# Changing a minibinder against ferredoxin-2

The target was ferredoxin-2 from *Synechococcus* sp.

Target sequence: ATYQVEVIYQGQSQTFTADSDQSVLDSAQAAGVDLPASCLTGVCTTCAARILSGEVDQPDAMGVGPEPAKQGYTLLCVAYPRSDLKIETHKEDELYALQFGQPG

Starting binder: SREERREYFERFKKEMYEKMQKKIKKLEKRLRERRRGGGGEVEEQVKKLYEEFEEFVEKAERYLQ

The two are predicted to dock like this:
Amino acid sequence: ATYQVEVIYQGQSQTFTADSDQSVLDSAQAAGVDLPASCLTGVCTTCAARILSGEVDQPDAMGVGPEPAKQGYTLLCVAYPRSDLKIETHKEDELYALQFGQPG
Amino acid sequence: SREERREYFERFKKEMYEKMQKKIKKLEKRLRERRRGGGGEVEEQVKKLYEEFEEFVEKAERYLQ
């Protein structure tokens, strides 16, 4: 299946299409949409984002715990769309603070 | 509590390491199934996985302290 993805950063949005068998990040790169990326394996949190609308499947998202995942936190490099998506990007620091508390 | 966050992090770290090891095993299996020079790509991906894990732990430690 193919879905529409809207990514939002600092009030700017970009849209692209994503197949359900490709990661959101791969689909963004194919469309020329520049998003944070590093490891592409689900270990790092560089690609961390928060889903505002829609659903993804991310079984390889190692850096996101179950509670943040319930709140929509997602690692785009290993997130496979299961619906049209609306996503806020650049959420790495927010994810760390949520999971482990504020920096000391 | 700080103790609860530390305990949660230690469990999180263990589970993450286990998932990472499963992914490495899959990558190494793909290498064994190939007969030509694809090993460099797998080796680099494994190295990156370990580097990213260490960076994750280091950053998370700052939030725990």

Every structure and every effect on binding described here was computed, not measured.

## Round 1: K26R/L49M/E52H/K59I

In the binder's second helix, Leu49 lay against target Thr41 and Val43, Glu52 hydrogen-bonded to target Ser38, and Lys59 leaned on target Tyr96. First-helix Lys26 had no lasting contact.

Carrying these changes, the binder probably bound slightly more strongly than the start, and it became the incumbent. Arg26 formed a salt bridge with target Asp60, while Met49, His52 and Ile59 retained the partners above. The charge pair may have helped, but was not tested alone.

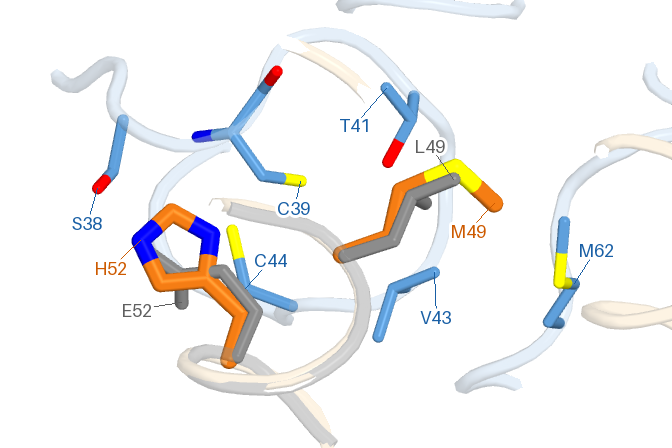
E52H and L49M near target Ser38, Cys39, Thr41 and Val43, with old side chains gray, new ones orange and target residues blue. In every panel, a dashed line is a polar contact in that particular model; the discussion ignores those that don't recur across predictions.

## Round 2: F12M/K19R/H52E/E55K

In the first helix, Phe12 covered target Gly63, Val64, Gln99 and Phe100, and Lys19 touched target Met62. In the second, His52 hydrogen-bonded to target Ser38, and Glu55 was free of the target.

With these changes, predicted affinity stayed about level, so the incumbent remained. Met12 kept the same partners, Glu52 kept the hydrogen bond, Arg19 bonded to the backbone of target Pro59, and Lys55 grazed target Tyr96. Small gains and losses may have cancelled.

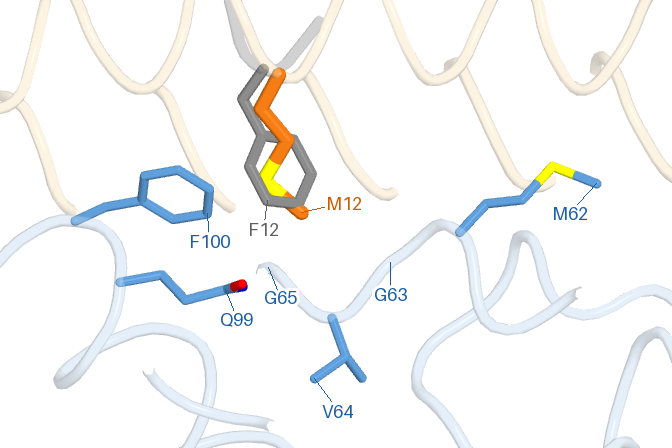
F12M beside target Gly63, Val64, Gln99 and Phe100.

## Round 3: Q21L/E41K/Q45R/I59R

The binder's second-helix Gln45 and Ile59 touched target Thr41 and Tyr96, respectively; its Gln21 and Glu41 lacked partners.

Against the target, these changes made for an essentially unchanged binder in the prediction, and were dropped. Arg59 formed salt bridges with target Glu92 and Asp93, but binder His52 lost target Ser38 and Arg45 only brushed its partner, perhaps offsetting them.

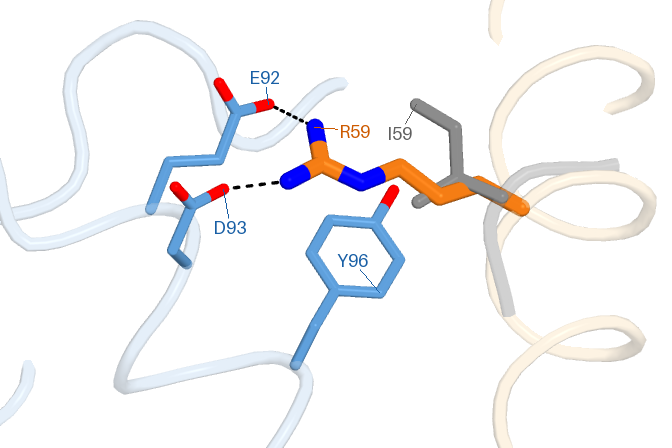
I59R with target Glu92, Asp93 and Tyr96.

## Round 4: E7A/R34G/Q45R/I59R

The contacts with target Thr41 and Tyr96 were changed again, alongside first-helix Glu7 and Arg34, neither an interface residue.

Our model estimated that this set slightly diminished binding, and the incumbent stood. Arg59 made its salt bridges, but binder Tyr8 left target Phe100, Lys23 lost its bridge to target Asp60, and Arg45 and Met49 were off target Thr41. Glycine may also have loosened the helix.

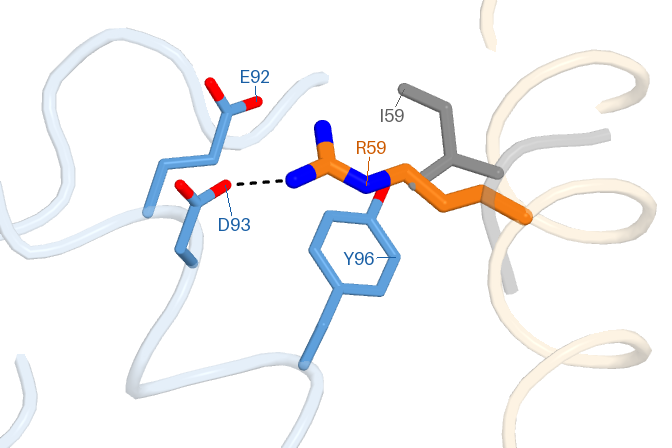
I59R near target Glu92, Asp93 and Tyr96.

## Round 5: K19M/K25E/G37L/I59M

Binder Lys19 rested on target Met62, and Ile59 on target Tyr96. First-helix Lys25 and Gly37, in the binder's loop, made no regular contact.

Carrying these changes, the binder was probably weaker than the incumbent, and was discarded. It could not be placed reliably on the target, leaving no contacts to explain why.

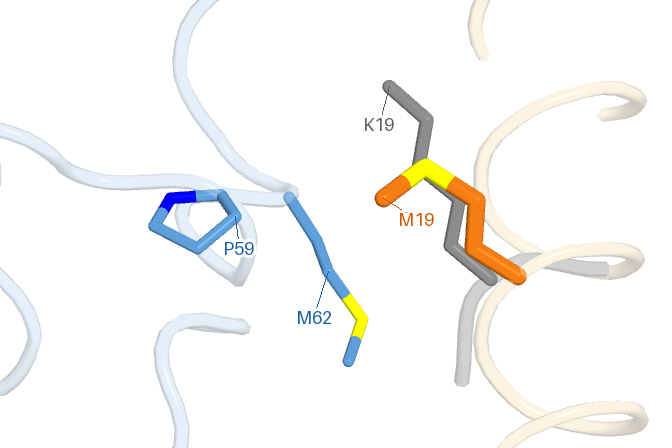
K19M with target Pro59 and Met62.

## Round 6: M16H/E41A

First-helix Met16 sat against target Val43 and Met62, whereas second-helix Glu41 had no partner.

With M16H/E41A, predicted affinity rose, giving a new incumbent. His16 preserved that packing and hydrogen-bonded to the backbone of target Val43, although binder His52 lost target Ser38 and Cys44. A ring that both packs and satisfies a backbone polar group seemed the likeliest explanation, though E41A could have contributed.

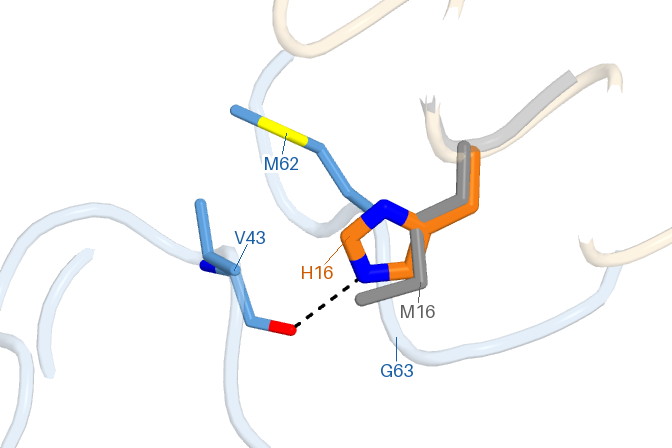
M16H among target Val43, Met62 and Gly63.

## Round 7: R26Q/I59N/Y63I/L64I

Binder Arg26 paired with target Asp60, and Ile59 touched target Tyr96. Near the binder's C-terminus, Tyr63 spanned target Tyr96, Ala97, Phe100 and Gly101, while Leu64 grazed target Phe100.

These changes made for a worse predicted binder and were rejected. Gln26 lost the salt bridge and Ile63 reached only target Tyr96 and Phe100. Those losses plausibly outweighed Asn59's new hydrogen bond to target Tyr96.

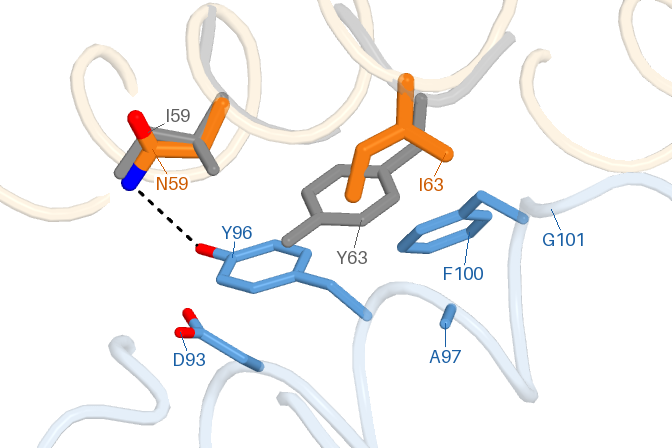
Y63I and I59N beside target Tyr96, Ala97, Phe100 and Gly101.

## Round 8: K14R/L27M/L31A/E44A

First-helix Lys14, Leu27 and Leu31 and second-helix Glu44 all lacked persistent target contacts.

Our model estimated that the changes boosted binding slightly, and they were kept. The replacements did not engage the target either, so contacts did not explain the gain.

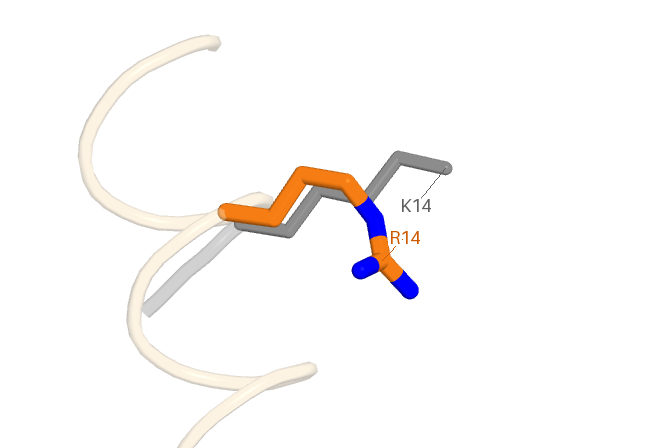
K14R, with no target residue near enough to draw.

## Round 9: K19Q/G40A/Q45K/Y50F

Binder Lys19 touched target Met62, and Gln45 touched target Thr41; second-helix Gly40 and Tyr50 had no partners.

Carrying this set, the binder probably bound no differently from the incumbent, which stayed. Gln19 and Lys45 kept the same neighbours, suggesting that neither contact depended on charge.

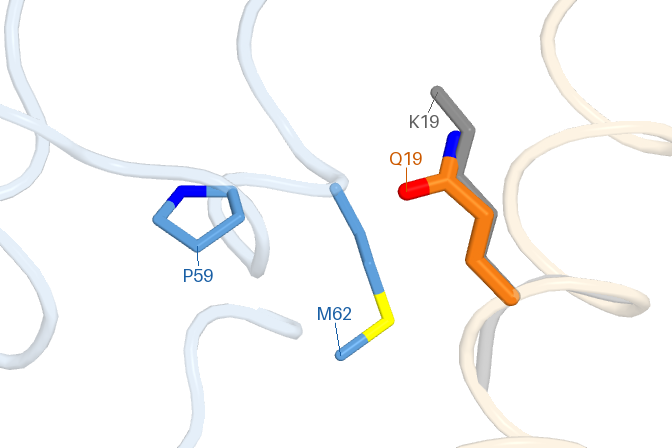
K19Q near target Pro59 and Met62.

## Round 10: H16M/K19M/R36G/I59R

Binder His16 hydrogen-bonded to target Val43, Lys19 met target Met62, and Ile59 met target Tyr96. Arg36, in the binder's loop, was unengaged.

With these changes, computed affinity fell, and none was kept. Both methionines packed as their predecessors had, and Arg59 formed its salt bridges, but position 16 lost the backbone hydrogen bond. That supported a role for histidine without isolating it.

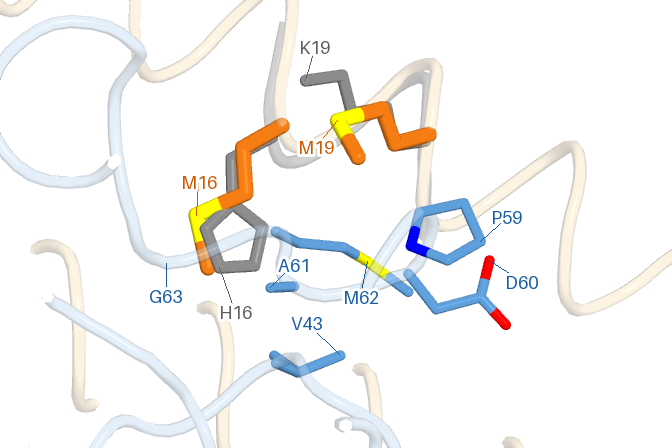
H16M and K19M around target Val43, Pro59 and Met62.

## Round 11: E3A/E18R/Q45K/E55L

Binder Gln45 lay on target Thr41. First-helix Glu3 and Glu18 and second-helix Glu55 had no stable partners.

Against the target, this set made for a slightly better binder in the model, and joined the incumbent. Lys45 kept its contact, and binder His52 regained target Cys44. Shedding glutamates may have suited this acidic target.

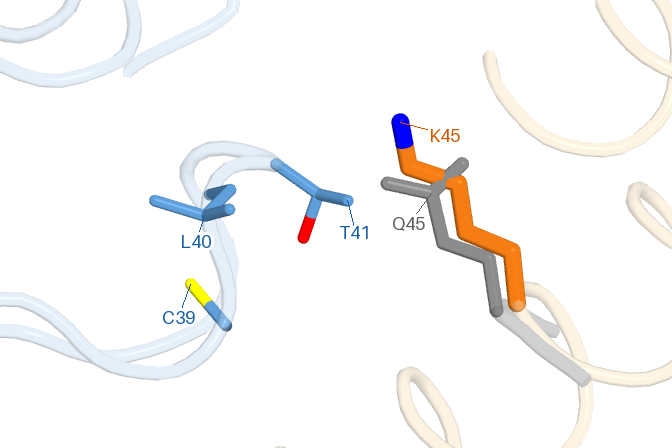
Q45K beside target Cys39, Leu40 and Thr41.

## Round 12: F12M/R34G/H52E/I59R

Binder Phe12 reached target Gly63 through Gly65, Gln99 and Phe100. His52 hydrogen-bonded to target Ser38, Ile59 touched target Tyr96, and Arg34 was unengaged.

Our model estimated that these changes greatly diminished binding, so the incumbent stood. Met12 retained only target Gly65 and Phe100, and binder Arg5 and Tyr8 lost target Phe100, although Glu52 kept its contacts and Arg59 made its bridges. Because F12M and H52E had been tolerated in round 2, context apparently mattered, perhaps through a helix weakened by Gly34.

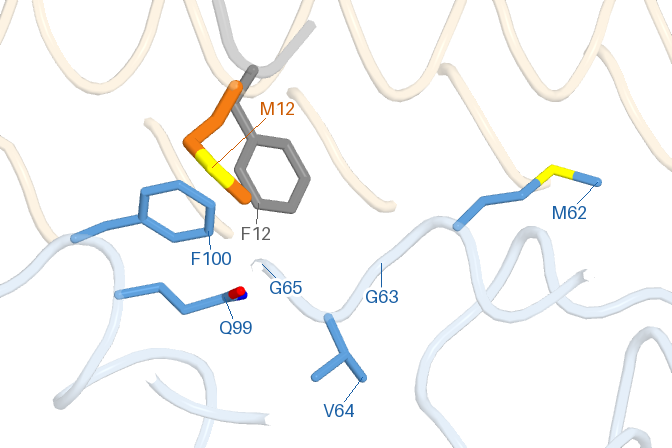
F12M with target Gly63 through Gly65, Gln99 and Phe100.

## Round 13: F12Q/K23R/H52K/F56L

Binder Phe12 and His52 sat as before. First-helix Lys23 bonded to target Asp60 and the backbone of target Thr41, while second-helix Phe56 nestled among target Thr45, Gly63, Tyr96 and Phe100.

Carrying these changes, the binder was probably far weaker, and was set aside. No trustworthy bound arrangement emerged, so blaming the loss of two central aromatic rings remained an inference.

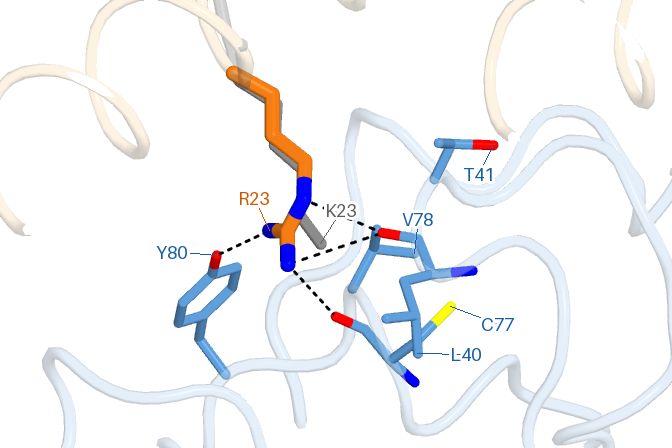
K23R near target Leu40, Thr41 and Val78, with the old binder superposed on the new pose.

## Round 14: K19Q/R30E/K48S/E54R

Binder Lys19 touched target Met62. First-helix Arg30 and second-helix Lys48 and Glu54 had no lasting contacts in the incumbent.

With these changes, predicted affinity rose, and all were kept. Gln19 still touched target Met62 and the others stayed unengaged. Contacts offered no explanation, and K19Q had also appeared in the neutral round 9.

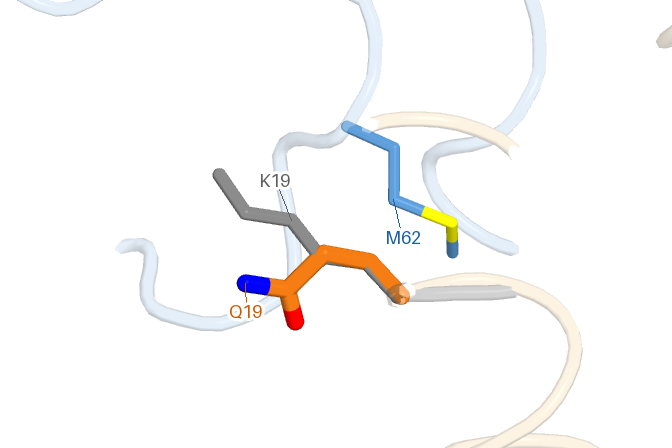
K19Q against target Met62.

## The resulting design

The best design combined the changes of rounds 1, 6, 8, 11 and 14. It was predicted to bind far better than the start, with moderate confidence in the modelled interface.

Final binder: SRAERREYFERFKREHYRQMQKKIKRMEKEARERRRGGGGAVEAKVKSMYEHFRLFVEIAERYLQ

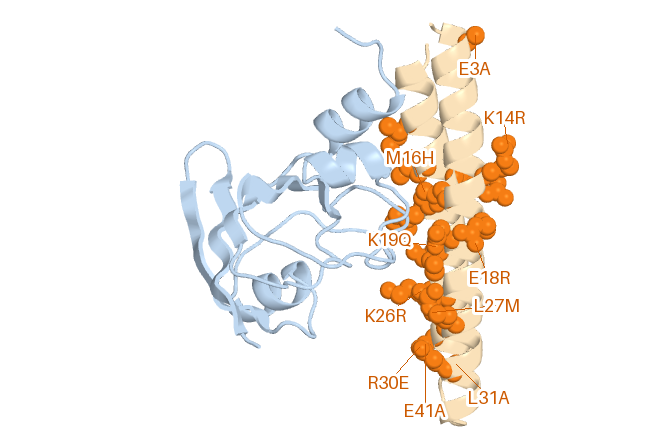
The final complex, with the target pale blue, the binder pale orange and side chains differing from the start as orange spheres.

The predictions favored an aromatic core: binder Tyr8, Phe9, Phe12, Phe56 and Tyr63 around target Phe100, with the last two joining Ile59 and Ala60 on target Tyr96. Beside it, they favored binder His16 bonding to the backbone of target Val43, Met20 and Met49 packing against that valine, and His52 near target Ser38. Positive side chains at binder positions 23 and 26 complemented target Asp60.

Since changes always came in groups, the warnings were tentative. The predictions generally disfavored sets that removed interface aromatics, put glycine at binder position 34, or placed methionine at 19. Binder Arg59 formed salt bridges every time, yet never belonged to a design with better predicted binding.